Target: Toprim domain-containing protein from Bacilli (possibly a single domain of it)

Target sequence: MKVIVVEGKSDKLRIAPLIAEPVTILCTNGTVSATRLEELLQPYEGQDMIILVDADSSGDKLRKLVKREFPEANHFYIDRRYKEVATTPLRILKDVLITANIQVNKLLIEG

Starting binder sequence: QLSRLKDLYALLLGFNYFLKEGEITEEVMELFEEQVDRIVKKSVNKKFFEKMKKRIKKMAKEMIKESQ

Structure prediction before any mutation:
């Protein structure tokens, strides 16, 4: 089972329709401490964990914690000009998901 | 404005994902409506997309009813 970690529910709202396989989408909800990150992610340790968070300072801080606490997680990035996952064009998000080996919804590829 | 229509359709699919998880909350409803409004504001054909906004919000309410 694959797990995708995003920062908020608006990010989840944006990426969920692009995915064409079973995936758990977890939200950190913008506040990250090592304790809370561990509580959120520890139940999913051993699964393919994909980190896709905002291209800003809060996202950077989250990635540092994840790299330390969950070094097996796979990190993927959006271009910093888009800043947030929730506001990234769908075509760009699909490309990121494909790079992360996530099967994507064919109906939304064009555009 | 084909890309705007694709954005609206994707929003409905994302809303349905939350609905299937049983996670439609006041927060999720507010986020959904904010995203619909954002897409409509960016559209060139305001009259058409204001109609689509009303249809999308009605469809979301009907999806909630059918899930009950």

All structures and binding effects described here are computed predictions, not experimental measurements.

## Round 1

What do Y9→F, L13→F and G14→A do in the binder's first helix?

Prediction: The variant ranks lower, so the starting sequence remains the working design. Originally, binder Y9 rests against target L108, binder L13 meets target P17, and G14 just grazes target L13 and P17. Added bulk may crowd this face, but the variant cannot be placed reliably.

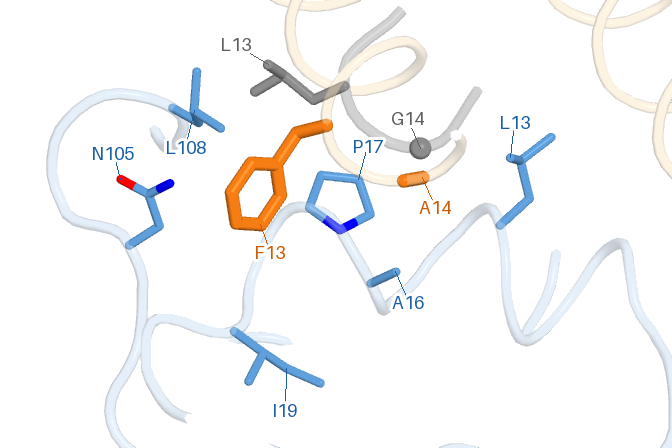
G14→A and L13→F near target L13, A16 and P17, with old side chains gray, new ones orange and target residues blue. Here and below, any dashes link polar atoms that lie close in one sampled model; only those that persist from model to model count as bonds in the text.

## Round 2

What about E33→I in the binder's second helix?

Prediction: It is tolerated without a gain and is not kept. The glutamate has no lasting target contact, and the isoleucine variant's placement is too uncertain to interpret.

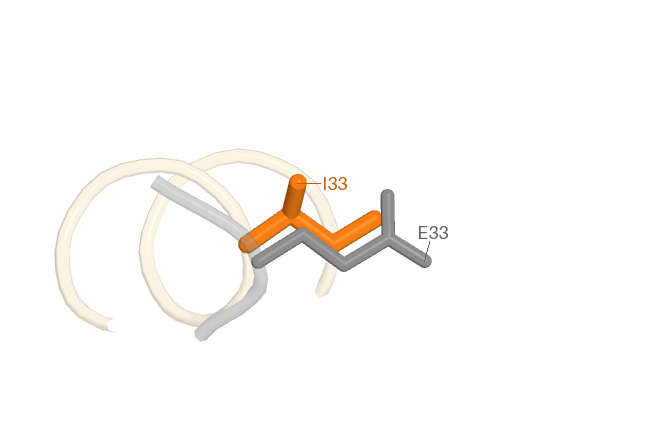
E33→I, with no target residue close enough to draw.

## Round 3

How do L11→D, G14→Y and F15→W fare in the first helix?

Prediction: They come out behind and are dropped. Binder L11 packs against target L13, which G14 and F15 brush. A charge and two large rings plausibly suit this greasy spot poorly, though no dependable pose shows it.

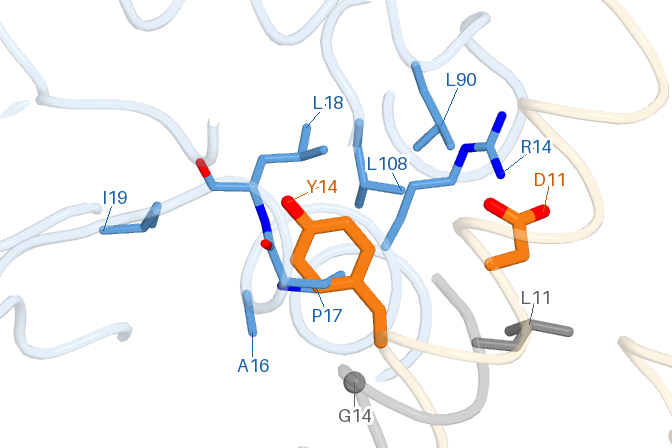
G14→Y and L11→D laid onto the earlier pose, near target R14, A16 and P17.

## Round 4

What happens with Y9→I alone?

Prediction: The binder is predicted to bind more tightly and becomes the working design. Isoleucine keeps tyrosine's contact with target L108, while binder A10 gains one with target L90. The smaller hydrophobic side chain may let the helix settle closer to these leucines.

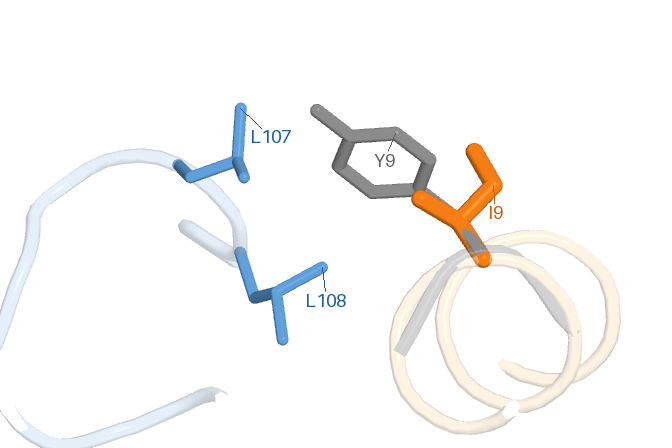
Y9→I beside target L107 and L108.

## Round 5

What comes of L19→I in the first helix with L31→E in the second?

Prediction: The pair brings a predicted gain and is kept. Binder position 19 has no regular target contact either way. E31 retains leucine's contact with target K9 and adds target L13, while binder E27 now packs against K9 and Q35 against target S10. An acid near lysine could help, but neither change is tested alone.

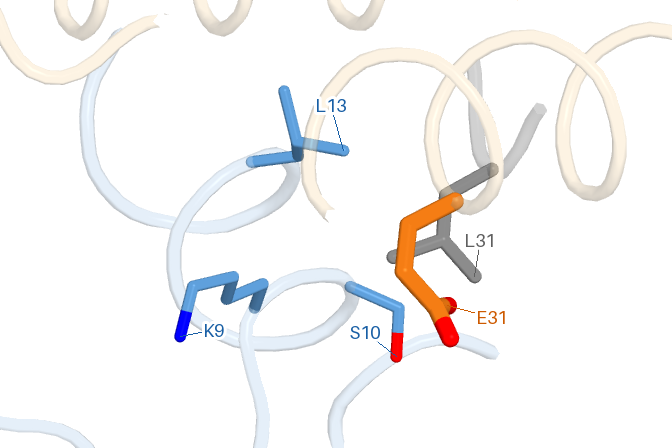
L31→E with target K9, S10 and L13.

## Round 6

How does the binder respond to K6→I, E34→K and F49→M, one in each helix?

Prediction: The set is predicted to be advantageous and joins the working design. Binder K6 lay against target E110, and I6 also reaches target L108, a natural hydrophobic partner. Positions 34 and 49 make no sustained target contact before or after, though they may contribute through the fold.

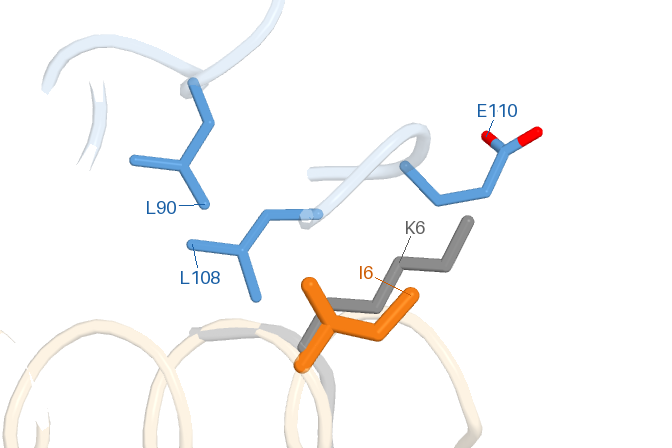
K6→I near target L90, L108 and E110.

## Round 7

Does Q35→E in the second helix matter?

Prediction: The ranking is about level, so Q35 stays. Both similarly shaped side chains lie against target S10, although binder E31 loses its own contact with that serine in the variant.

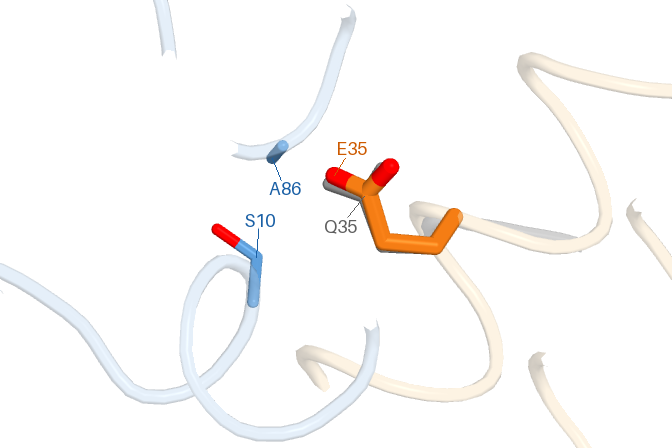
Q35→E near target S10 and A86.

## Round 8

What does D7→E do in the first helix?

Prediction: It is tolerated but not adopted. Either acid forms a salt bridge with target R14, suggesting that the extra length matters little.

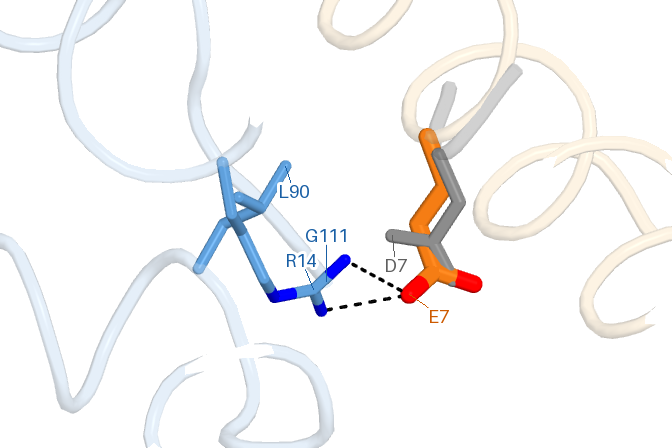
D7→E near target R14 and L90.

## Round 9

Where do I6→E, L11→G and Y17→L leave the binder?

Prediction: It is predicted to bind more weakly, and all three are discarded. Binder position 6 goes from packing on target L108 and E110 to skimming L108 and I109. G11 loses the contact with target L13. L17 keeps target A16 but gives up tyrosine's contacts with K12 and I25 and its hydrogen bond to the V23 backbone. Binder E31 and Q35 also slip off target K9 and S10, respectively. Reduced hydrophobic packing is a plausible cause.

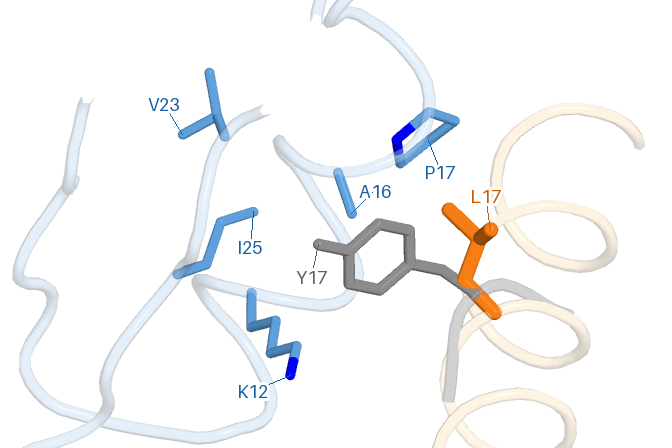
Y17→L among target K12, A16, V23 and I25.

## Round 10

What is the effect of F18→V in the first helix with R38→L in the second?

Prediction: The result is a predicted loss, and neither is kept. Binder F18 spans target K9, K12 and L13, whereas the shorter valine misses K9. Leucine loses R38's hydrogen bond to the target A86 backbone and its packing on T87. A new salt bridge from binder E23 to target K9 apparently cannot compensate.

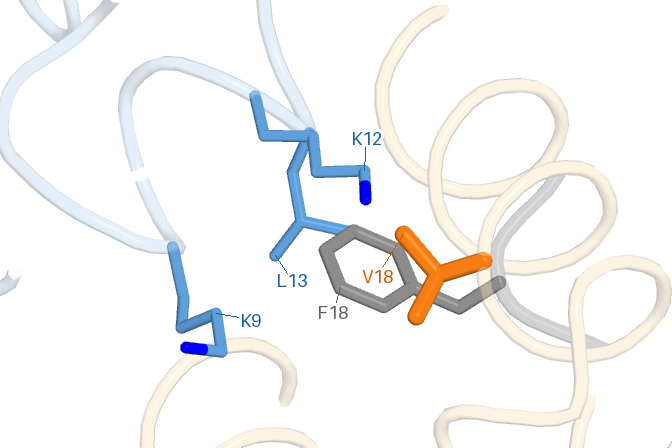
F18→V with target K9, K12 and L13.

## Round 11

How does E21→Y fare in the first helix?

Prediction: It is predicted to be severely damaging, so E21 stays. The glutamate forms a salt bridge with target K12, while tyrosine finds no stable target contact. As the only change, it points to that charge pair as important.

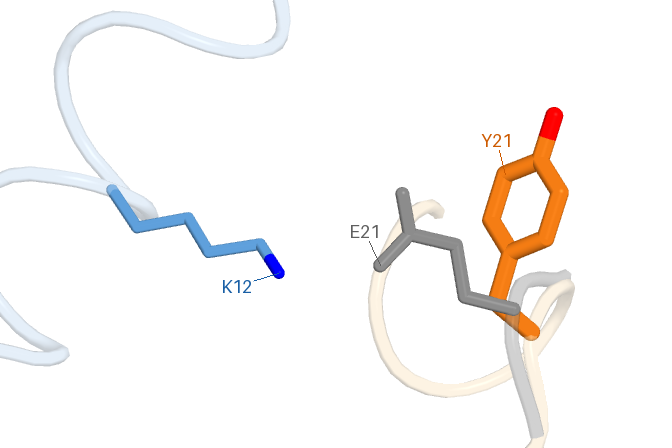
E21→Y beside target K12.

## Round 12

What does G14→A do by itself?

Prediction: It ranks far lower and is dropped. Binder G14 lightly touches target L13 and P17, and the alanine variant has no trustworthy pose. Alanine normally suits helices, so the likely explanation is too little room for even a methyl group.

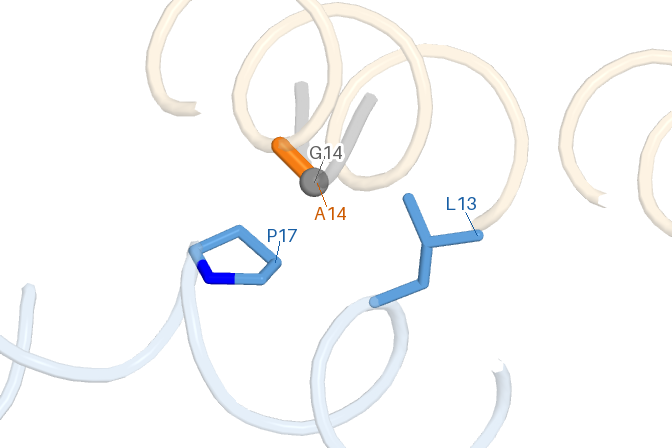
G14→A beside target L13 and P17.

## Round 13

What follows from E27→Y, E31→Q and Q35→S along the second helix?

Prediction: The variant falls far behind and is set aside. Binder E27 and E31 lie against target K9, and E31 and Q35 against target S10. Removing two acids near a lysine could be costly, but the new pose is uncertain and no change can be singled out.

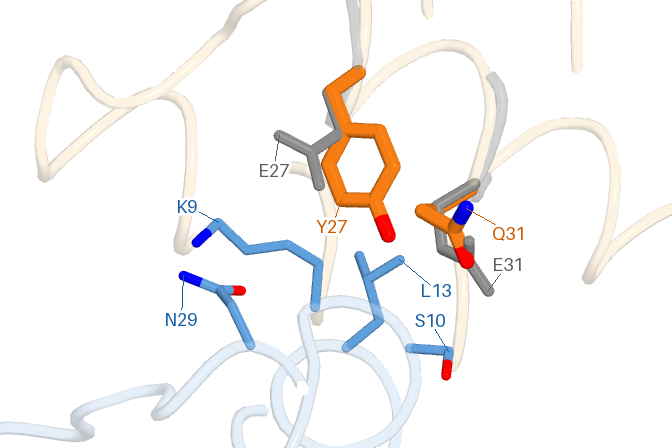
E31→Q and E27→Y near target K9, S10, L13 and N29.

## Round 14

How do S3→E and Y17→Q in the first helix combine with M29→K in the second?

Prediction: They come out ahead and are carried forward. Binder E3 forms a salt bridge with target R91, where serine had no consistent contact. Q17 holds only target A16, shedding tyrosine's contacts with K12, V23 and I25, and binder A10 loses its packing on target L108. Position 29 makes no steady contact either way. The new charge pair may explain the gain. Tyrosine's extra contacts seem dispensable here, so their loss need not explain round 9.

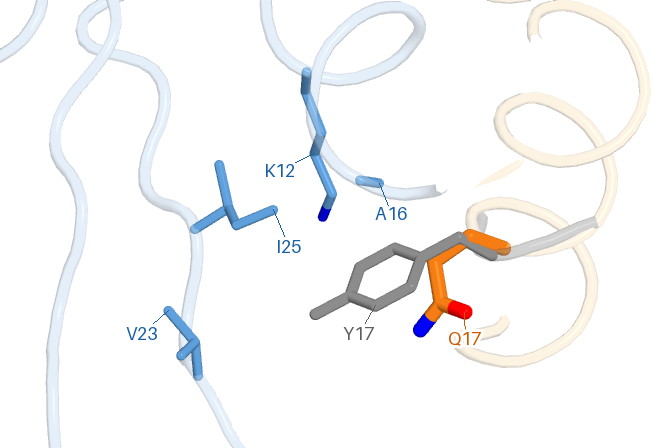
Y17→Q among target K12, A16, V23 and I25.

## Round 15

What does Q35→E do in this updated binder?

Prediction: It again makes little difference and is not kept. Amide and acid both rest on target S10, which seems indifferent to the charge.

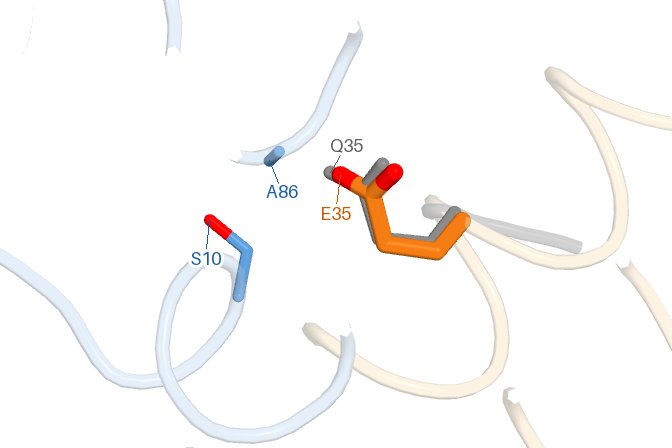
Q35→E beside target S10 and A86.

## Round 16

What about A10→V in the first helix?

Prediction: It is tolerated, and A10 stays. Alanine grazes target L13, P17, L90 and L108, while valine packs against P17 and L90. The firmer contact brings no clear predicted gain.

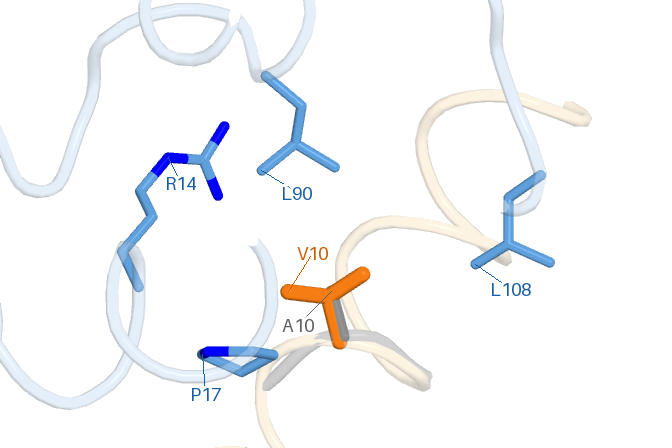
A10→V among target R14, P17, L90 and L108.

## Round 17

Does I24→L in the loop between the binder's first two helices matter?

Prediction: The variant ranks about the same and is not adopted. Neither of these similar side chains engages the target consistently.

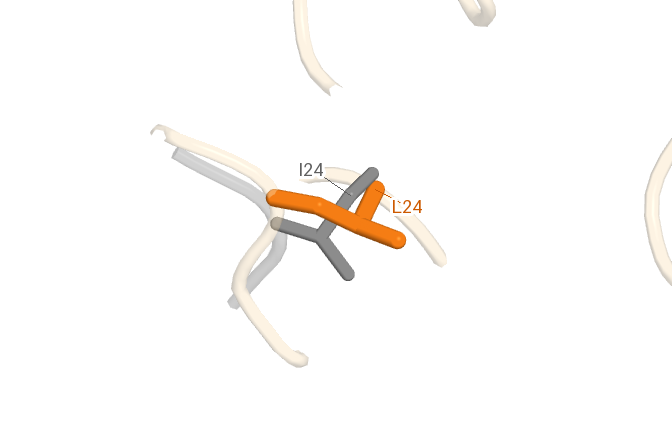
I24→L, with no target residue near enough to show.

## Round 18

What happens with E3→R, E21→I and E31→D together?

Prediction: They bring a large predicted loss and are discarded. Binder E3 and E21 pair with target R91 and K12, and E31 lies against target K9 and S10. The changes reverse one charge, remove another and shorten the third acid. No reliable pose emerges, but round 11 suggests that losing E21 could account for much of the damage.

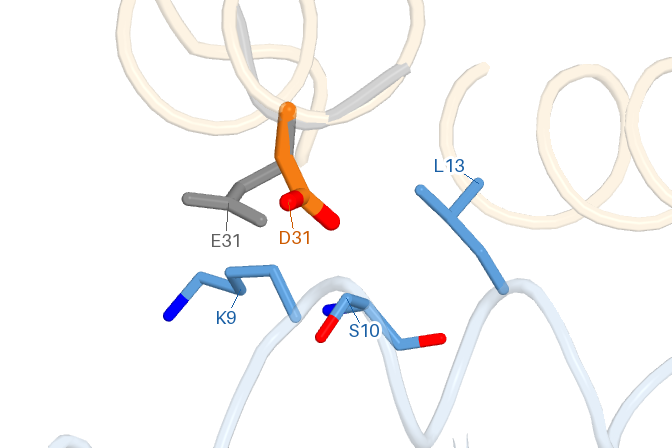
E31→D laid onto the earlier pose, near target K9, S10 and L13.

## Round 19

What does Q1→S do at the binder's N-terminus?

Prediction: It ranks higher and is kept. Neither residue has a persistent target contact, so the contacts do not explain the gain.

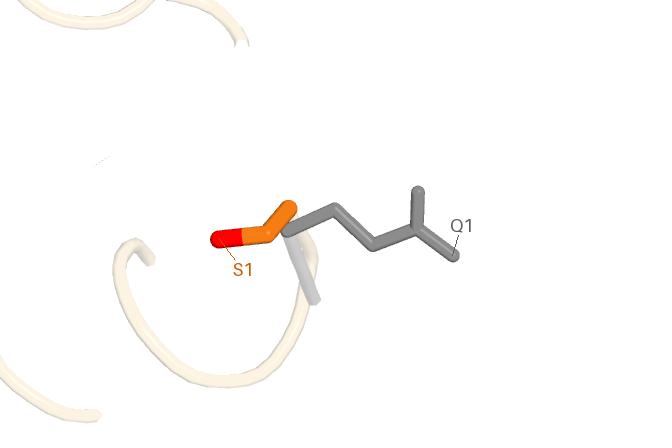
Q1→S, with no target residue close enough to appear.

## What the predictions favor

The round 19 design is the best overall, ranking far above the start with a confidently modelled interface. It carries Q1→S, S3→E, K6→I, Y9→I, Y17→Q, L19→I, M29→K, L31→E, E34→K and F49→M.

Final binder sequence: SLERLIDLIALLLGFNQFIKEGEITEEVKEEFEKQVDRIVKKSVNKKFMEKMKKRIKKMAKEMIKESQ

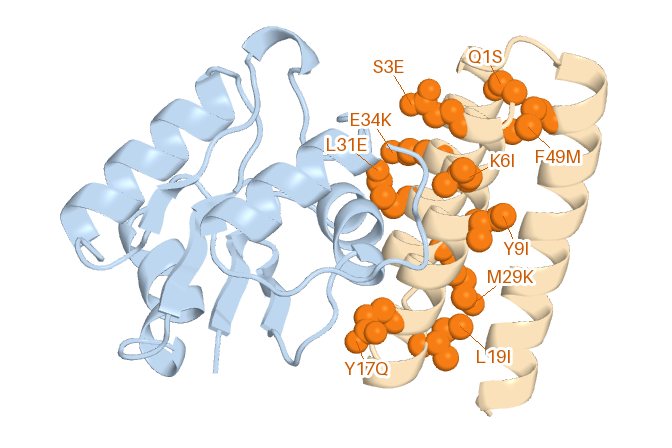
The final complex, with the target pale blue, the binder pale orange and side chains that differ from the start as orange spheres.

The predictions favor a hydrophobic center on the binder's first helix. Binder L11, F15 and F18 cover target L13, with F18 also reaching K9 and K12. Binder I6 meets target E110, and A10 meets L108. Isoleucine is preferred to tyrosine at binder position 9, although it has no firm contact in the final model.

Around this center, acids answer the target's positive charges. Binder E21 and E23 pair with target K12, D7 with R14, and E3 with R91, while E27 and E31 join V28 against target K9. Binder R38 supplies the opposite charge for target E84 and rests on T87. The binder tolerates either acid at position 7, alanine or valine at 10, and glutamine or glutamate at 35.

The clearest things to avoid, each tested alone, are enlarging binder G14 and replacing the acid at 21 with tyrosine. Combined changes also caution against trimming L11 or F18, putting an acid at 6, or removing the charges at 27, 31 and 38.